# Swapping side chains on a nanobody against a bacterial prolyl isomerase

The target is a bacterial peptidyl-prolyl cis-trans isomerase, an enzyme that helps peptide bonds before proline switch conformation.

Target sequence: MTQSVQPDSLVTLHYRIALENGQPLISTFEGTPATLQMGAGELLPSLERMLAGLPVGTHQQFTLAPEDAFGPYNPELVEHVKREHMPEEEIEAMTIMEFGAPDGTRYSGLVREINDAFAVVDFNHPLAGKTIRFEVDIIGVV

Starting nanobody: QVQLVESGGGLVQAEGSLRLSCLVSGDVKIYWQMGWYRQAPGKQREFVARILIDGSTYYADSVRGRFTISKDNSKKTLYLQMGSLQPEDTAVYYCRLVSRGSYWGQGTQVTVSS

In silico complex, binder last:
Amino acid sequence: MTQSVQPDSLVTLHYRIALENGQPLISTFEGTPATLQMGAGELLPSLERMLAGLPVGTHQQFTLAPEDAFGPYNPELVEHVKREHMPEEEIEAMTIMEFGAPDGTRYSGLVREINDAFAVVDFNHPLAGKTIRFEVDIIGVV
Amino acid sequence: QVQLVESGGGLVQAEGSLRLSCLVSGDVKIYWQMGWYRQAPGKQREFVARILIDGSTYYADSVRGRFTISKDNSKKTLYLQMGSLQPEDTAVYYCRLVSRGSYWGQGTQVTVSS
Repeated sequence: MTQSVQPDSLVTLHYRIALENGQPLISTFEGTPATLQMGAGELLPSLERMLAGLPVGTHQQFTLAPEDAFGPYNPELVEHVKREHMPEEEIEAMTIMEFGAPDGTRYSGLVREINDAFAVVDFNHPLAGKTIRFEVDIIGVV
Repeated sequence: QVQLVESGGGLVQAEGSLRLSCLVSGDVKIYWQMGWYRQAPGKQREFVARILIDGSTYYADSVRGRFTISKDNSKKTLYLQMGSLQPEDTAVYYCRLVSRGSYWGQGTQVTVSS
């Protein structure tokens, strides 16, 4: 009986995530297929939704606007962070740094500008605002 | 684990050229940036060049115009094309990858003779 992806399926697939120009950011096609537990958060929810209902043997491409991929770019996530609150003493512009919240949560920010008082840090996901190509090849569903 | 392996270093005369390579292996799903750093004897490690996930590139002032960073995602390889090399470029060059942490290679020696 041909199987299709269900909300609790264990899916064996090849997939590729690429920029709009087709250049791959992540691809399994050059090696071993991935195994994905639906509902476990291993893939963005929006990308998981594209898999829902796909039968074994499906090979398909999706083009996702930022809203359906890594989210829109949000200018309000660009913040001024006092130099004393930066995670490291040596700060370089156009580098990504990890920040820690008091509750132990870790998150990343791109340092766009630095002056004597503060750094301008962009806390958007690095792919926020980007249109993404998502290619899948469904090999197995259990 | 992520492993970074540099190659392409060596001895070169001043004004010469070298191309460094950094092969990425292991279970890296998404990375935000890769770059090259260098450390000359008795000096602190310093930034050389950086490429972000969106393809944007940045260079230290001392190498701008002489060095070019690039990557080939299909080969999982980062490159540093070094031109117009000078003795002050002599250092161990390190590849760095930033994803859910920072990963460093073991380094490759570049020696520029006068």

The site spans strands and loops, with greasy and polar side chains intermixed. Every structure and binding outcome here comes from computation, not measurement.

Each mutant is built from and compared with the incumbent, the best design so far. Swaps always name nanobody residues, numbered sequentially along the chain rather than by an antibody scheme. The starting nanobody has no reliable docking position.

## 1. L52E

Problem: L52, in CDR2, has no dependable contacts. What does L52E do to predicted affinity?

Solution: Lowers it. The mutant also lacks a reliable pose, so no contact explains why charge fares worse than leucine.

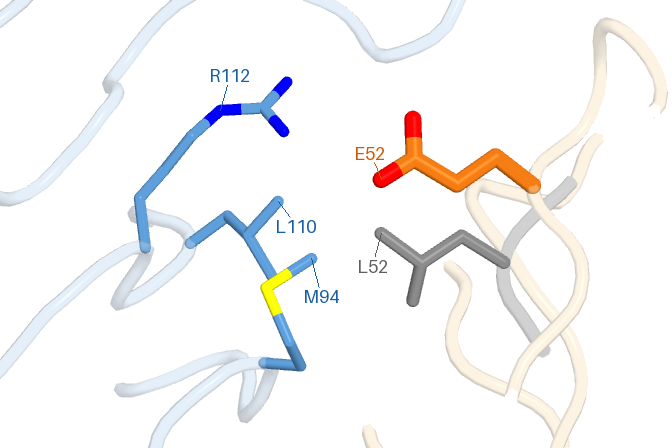
L52E near target M94, L110 and R112, with the old side chain gray, the new one orange and target residues blue. The close-ups each come from a single predicted structure, whose polar contacts are dashed; only those that persist from model to model count as bonds in the text.

## 2. G101Q

Problem: G101, in CDR3, has no established partner. Is G101Q predicted to be affinity-enhancing, affinity-reducing or affinity-neutral?

Solution: Affinity-reducing. Docking remains uncertain. The loop may need glycine's flexibility, but that is conjecture.

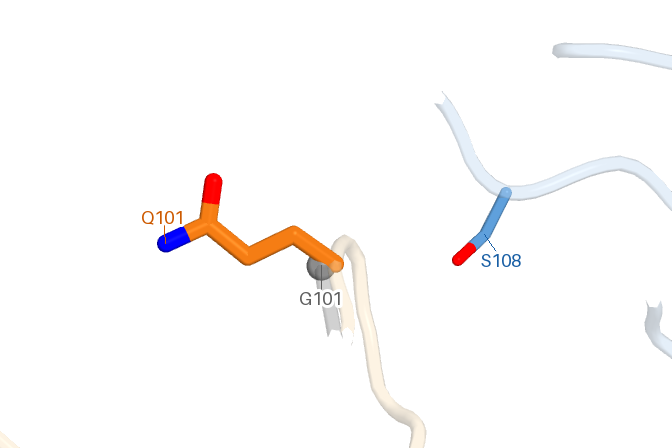
G101Q near target S108, with the old binder overlaid on the new pose.

## 3. D54R

Problem: CDR2's D54 has no settled contacts either. Is the charge reversal D54R expected to gain or lose affinity?

Solution: Likely to lose it. With neither design reliably placed, the cause is unclear.

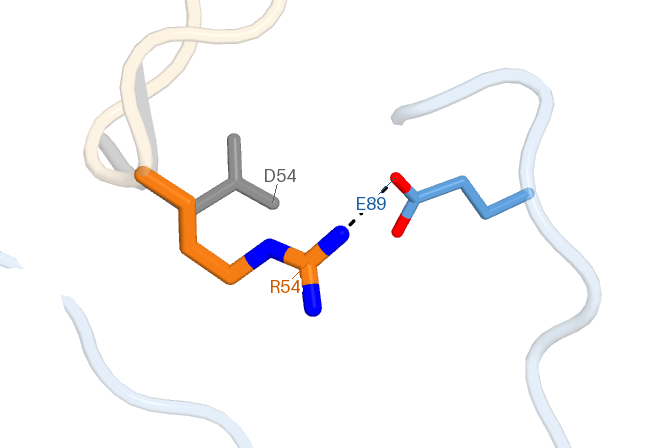
D54R near target E89, with the old binder overlaid on the new pose.

## 4. I53L

Problem: I53, also in CDR2, has no assignable partner. How does I53L change predicted affinity?

Solution: It leaves it about unchanged. Moving the side chain's branch point does not settle the docking, and the incumbent stays.

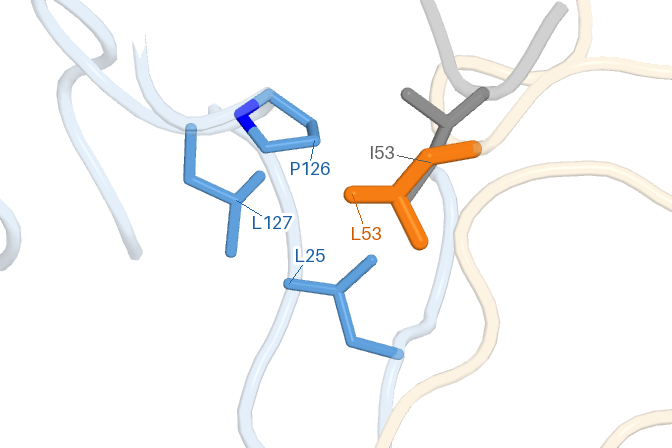
I53L beside target L25, P126 and L127.

## 5. D54W+Y58N+S99A

Problem: CDR2's D54 and Y58 and CDR3's S99 all lack dependable contacts. How should we categorise the predicted effect of D54W+Y58N+S99A?

Solution: Affinity-reducing. No convincing pose emerges, and the three swaps cannot be judged separately.

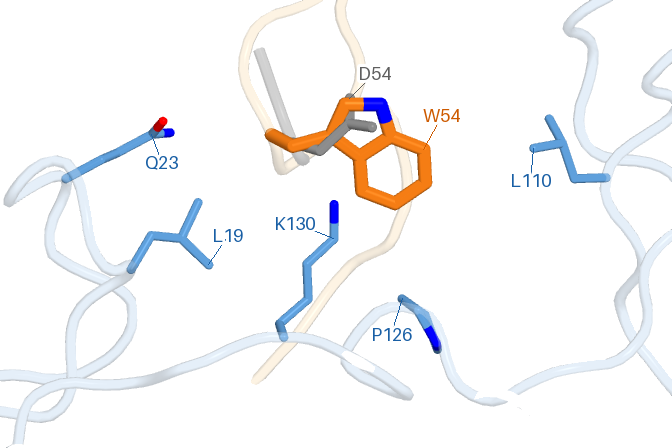
D54W among target L19, Q23, L110, P126 and K130.

## 6. G55Y

Problem: G55, in CDR2, has no side chain or established contact. Is G55Y predicted to gain or lose affinity?

Solution: Likely to gain it, and this becomes the incumbent. The nanobody now docks convincingly, with Y55 resting against target Q23 and hydrogen-bonding to the target backbone at P24. Tyrosine offers both a broad ring and a polar tip, which plausibly anchor the loop.

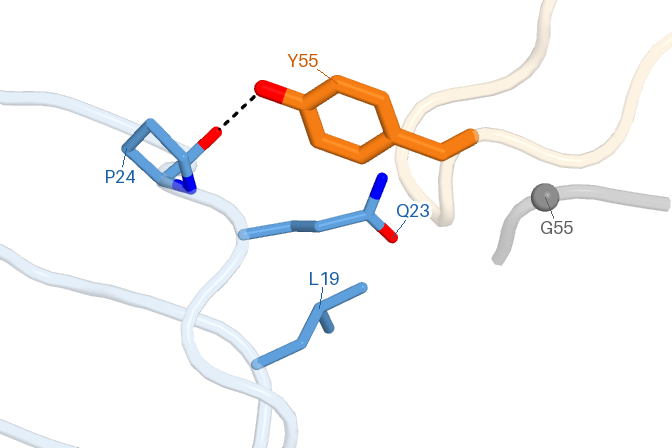
G55Y beside target L19, Q23 and P24.

## 7. Y55N

Problem: Y55 contacts target Q23 and the P24 backbone. What does Y55N do to predicted affinity?

Solution: Lowers it sharply, and the pose becomes unreliable. Asparagine can hydrogen-bond, but like glycine it lacks tyrosine's reach and packing surface, so polarity alone seems insufficient.

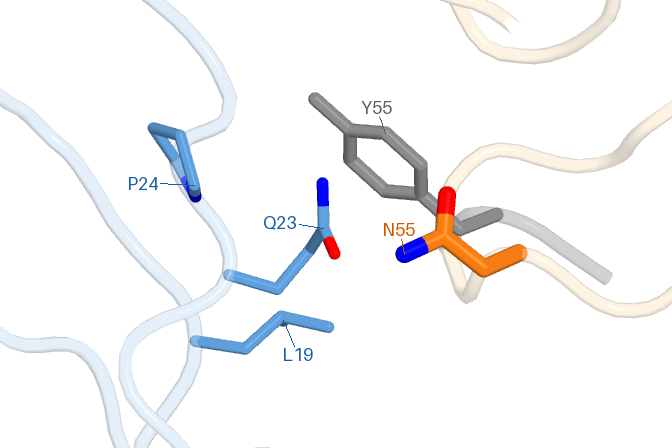
Y55N beside target L19, Q23 and P24.

## 8. W32Y+R50L+D54N

Problem: CDR1's W32 lies against target H125 and P126. In CDR2, R50 forms a salt bridge with target E92 and both touches and hydrogen-bonds to T95, while D54 pairs with target K130. Which predicted category fits W32Y+R50L+D54N?

Solution: Strongly affinity-reducing. The docking loses its definition. Neither leucine nor asparagine can sustain a salt bridge, which is a plausible cause, though no swap is isolated.

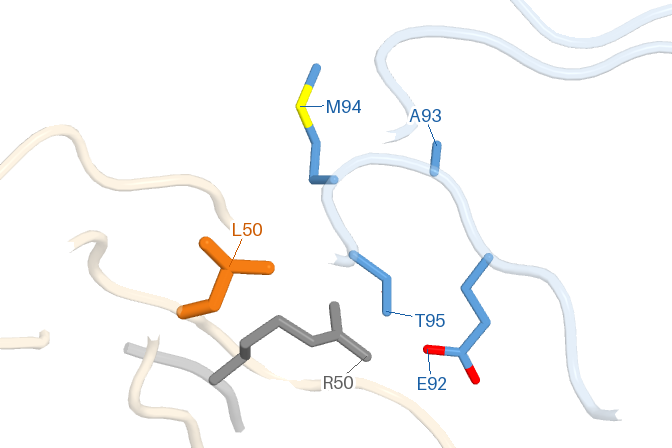
R50L beside target E92, A93, M94 and T95.

## 9. L52N+I53L+Y55N

Problem: L52 grazes target M94 and L110, I53 sits against target L25 and L127, and Y55 holds target Q23 and P24. Should we expect L52N+I53L+Y55N to gain or lose affinity?

Solution: A large loss is predicted, with no trustworthy pose. Y55N did that alone, so we learn little about its companions.

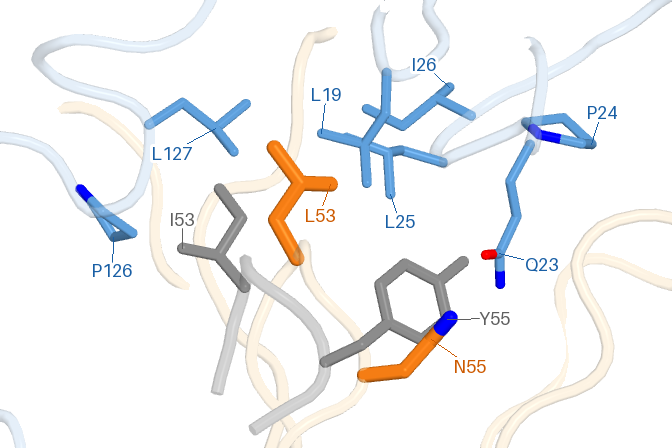
I53L and Y55N near target L19, Q23, P24, L25 and L127.

## 10. I53V

Problem: I53 nestles against target L25 and L127. How does I53V affect predicted affinity?

Solution: Raises it greatly, giving a new incumbent. V53 meets target P126 and L127. Elsewhere, nanobody V28, I30 and Y55 pick up target I26, L25 and L19 respectively, while W32 lets go of target H125.

Valine keeps isoleucine's greasy, branched character with one carbon fewer. The smaller side chain may let neighbouring loops settle closer, something the equal-sized leucine would not offer.

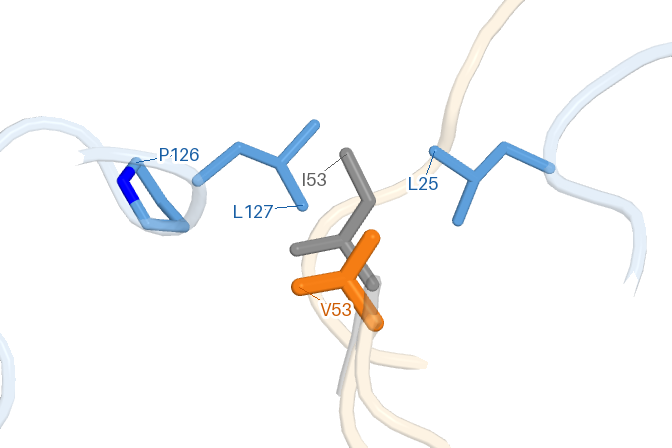
I53V beside target L25, P126 and L127.

## 11. Q33D+D54Y+Y55G

Problem: CDR1's Q33 hydrogen-bonds to target T95 and the I96 backbone. D54 skims target L19 and K130, and Y55 engages target L19, Q23 and P24. Is Q33D+D54Y+Y55G predicted to be enhancing, reducing or neutral?

Solution: Strongly affinity-reducing, and reliable docking disappears. Removing the Y55 ring is an obvious suspect, but the shorter, charged D33 and bulky Y54 may contribute.

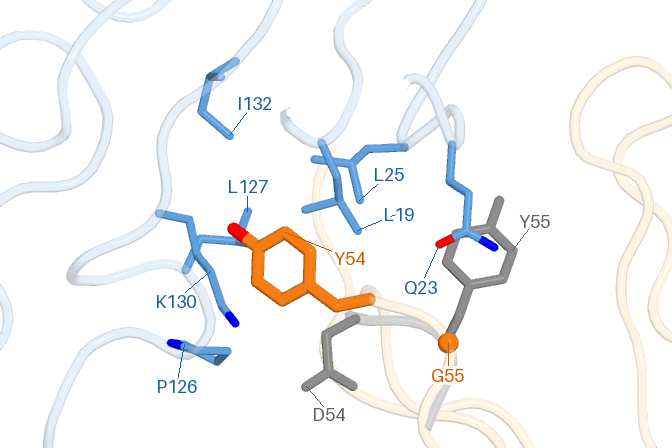
D54Y and Y55G near target L19, Q23 and K130, with the mutant overlaid on the earlier pose.

## 12. D54S

Problem: D54 only brushes target L19 and K130. Is D54S expected to gain or lose affinity?

Solution: Likely to lose a great deal, along with a dependable pose. Such light contacts do not explain the drop. Aspartate might shape the CDR2 turn or attract target K130, and either role fits the poor showing of every mutant that replaces it.

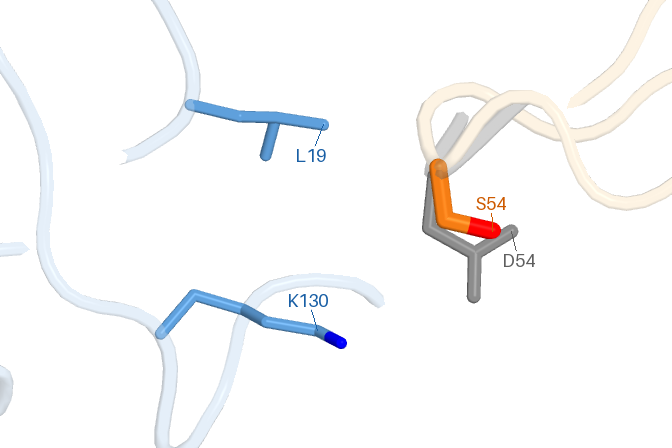
D54S near target L19 and K130, with the mutant overlaid on the earlier pose.

## 13. Y58L

Problem: Y58 leans on target M94. What does Y58L do to predicted affinity?

Solution: Lowers it. L58 makes only glancing contact with target A93 and M94. Methionine packs well against aromatic rings, and leucine probably covers it less fully.

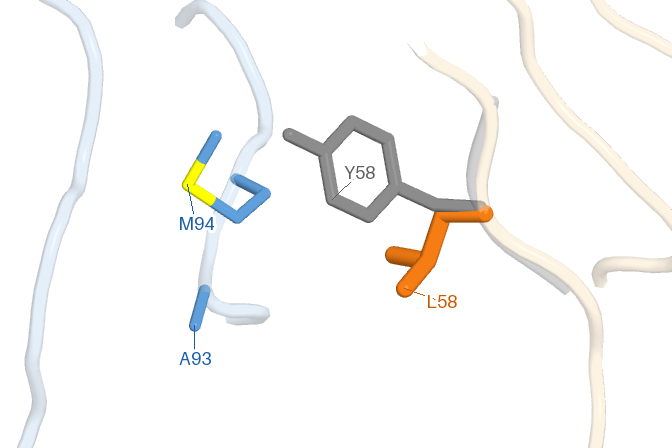
Y58L beside target A93 and M94.

## 14. K29W+Y31F+W32F

Problem: In CDR1, K29 grazes target L25 and I26, Y31 has no steady partner, and W32 contacts target I96, S108 and P126. How should we categorise the predicted effect of K29W+Y31F+W32F?

Solution: Affinity-enhancing, so this becomes the incumbent. W29 reaches target I17 and L43, F31 brushes target L25, and F32 settles against target H125, P126 and L127.

Nanobody I30 adds target F70, Q33 packs against target I96, and K76 hydrogen-bonds to the target's S27 backbone, while V28 releases target I26. A greasier CDR1 seems to suit this hydrophobic patch, though the credit cannot be divided among the swaps.

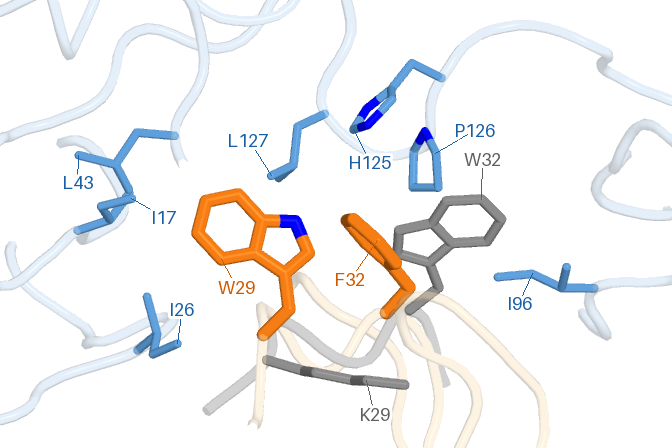
W32F and K29W among target I17, L43, I96, H125, P126 and L127.

## 15. S102T

Problem: S102, in CDR3, makes no lasting target contact. Is S102T predicted to gain or lose affinity?

Solution: Likely neither, and the incumbent stays. T102 also has no steady partner, which may explain the tolerance. Nanobody R50 and R96 gain hydrogen bonds to the target backbone at A93 and I96 respectively, without apparent benefit.

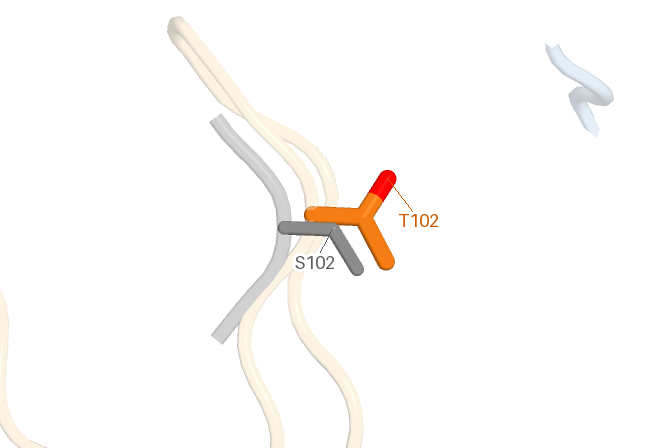
S102T, with no target residue close enough to draw.

## 16. W29E+Y55N+Y58F

Problem: W29 contacts target I17 and L43, Y55 engages target L19, Q23 and P24, and Y58 rests on target M94. How does W29E+Y55N+Y58F change predicted affinity?

Solution: Lowers it steeply. E29 merely skims target L25 and I26, and N55 just reaches target Q23, while F58 retains target M94. Nanobody V28 regains target I26, but K76 and R100 lose their hydrogen bonds to the target backbone at S27 and E42.

Y55N has already fared badly alone, and glutamate is probably a poor match for the greasy patch. The individual effects remain entangled.

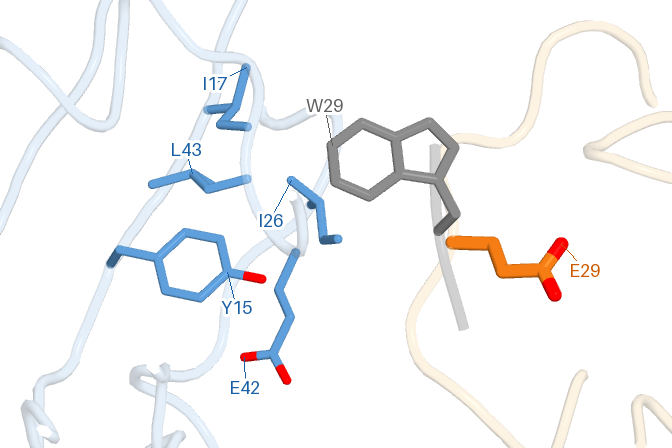
W29E near target Y15, I17, I26, E42 and L43.

## 17. I30L

Problem: CDR1's I30 is surrounded by target I17, L25, I26, F70 and L127. Is I30L predicted to be enhancing, reducing or neutral?

Solution: Affinity-reducing. L30 keeps target L25, F70 and L127 but loses I17 and I26. Nanobody W29 trades target L43 for I26, F32 loses target L127, and Y55 loses target L19.

New contacts from nanobody N73 to the target's L25 backbone and from S74 to target S27 do not compensate. The two side chains are equally large, so shape is the likely difference.

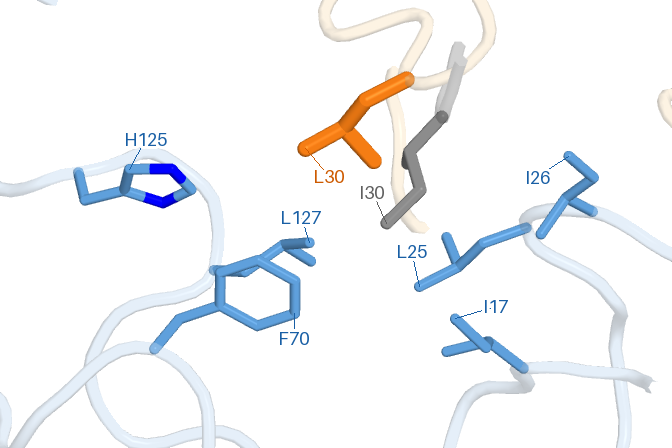
I30L among target I17, L25, I26, F70, H125 and L127.

## What this target wants

The best design is mutant 14, carrying K29W+Y31F+W32F+I53V+G55Y. It is predicted to bind far better than the start, with a confidently modelled interface.

Final nanobody: QVQLVESGGGLVQAEGSLRLSCLVSGDVWIFFQMGWYRQAPGKQREFVARILVDYSTYYADSVRGRFTISKDNSKKTLYLQMGSLQPEDTAVYYCRLVSRGSYWGQGTQVTVSS

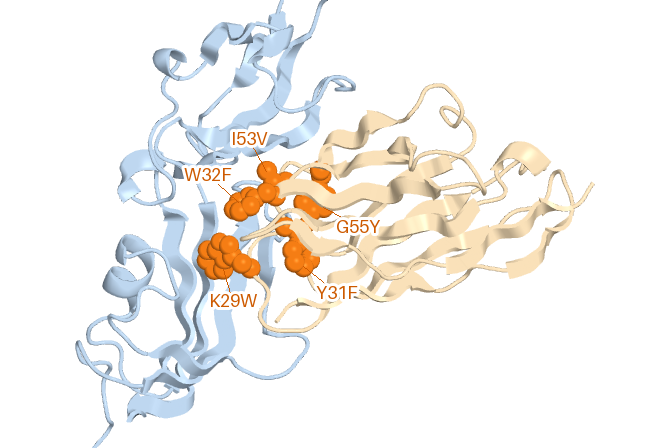
The final complex, with the target pale blue, the binder pale orange and side chains that differ from the start as orange spheres.

The predictions favor a closely fitted hydrophobic core. Nanobody W29 and I30 cover the patch around target I17, L25, L43 and F70, while F32 and V53 meet target P126 and L127. Single swaps support isoleucine at 30 and the small valine at 53, whereas the rings at 29 and 32 are supported only as part of a group.

Around that core, they favor tyrosine at 55 for target L19, Q23 and P24, a ring at 58 for target M94, and aspartate at 54 despite its light contacts. Nanobody Q33 and R50 supply polar partners for target T95, the I96 backbone and E92, though neither is tested alone. Framework F47, N73, S74 and K76 and CDR3's V98 and R100 complete the modelled interface.

The predictions argue against shrinking Y55, replacing D54, putting leucine at 30 or 58 and, less certainly, placing charge at 29. On this surface, even one carbon removed or repositioned can change the computed outcome.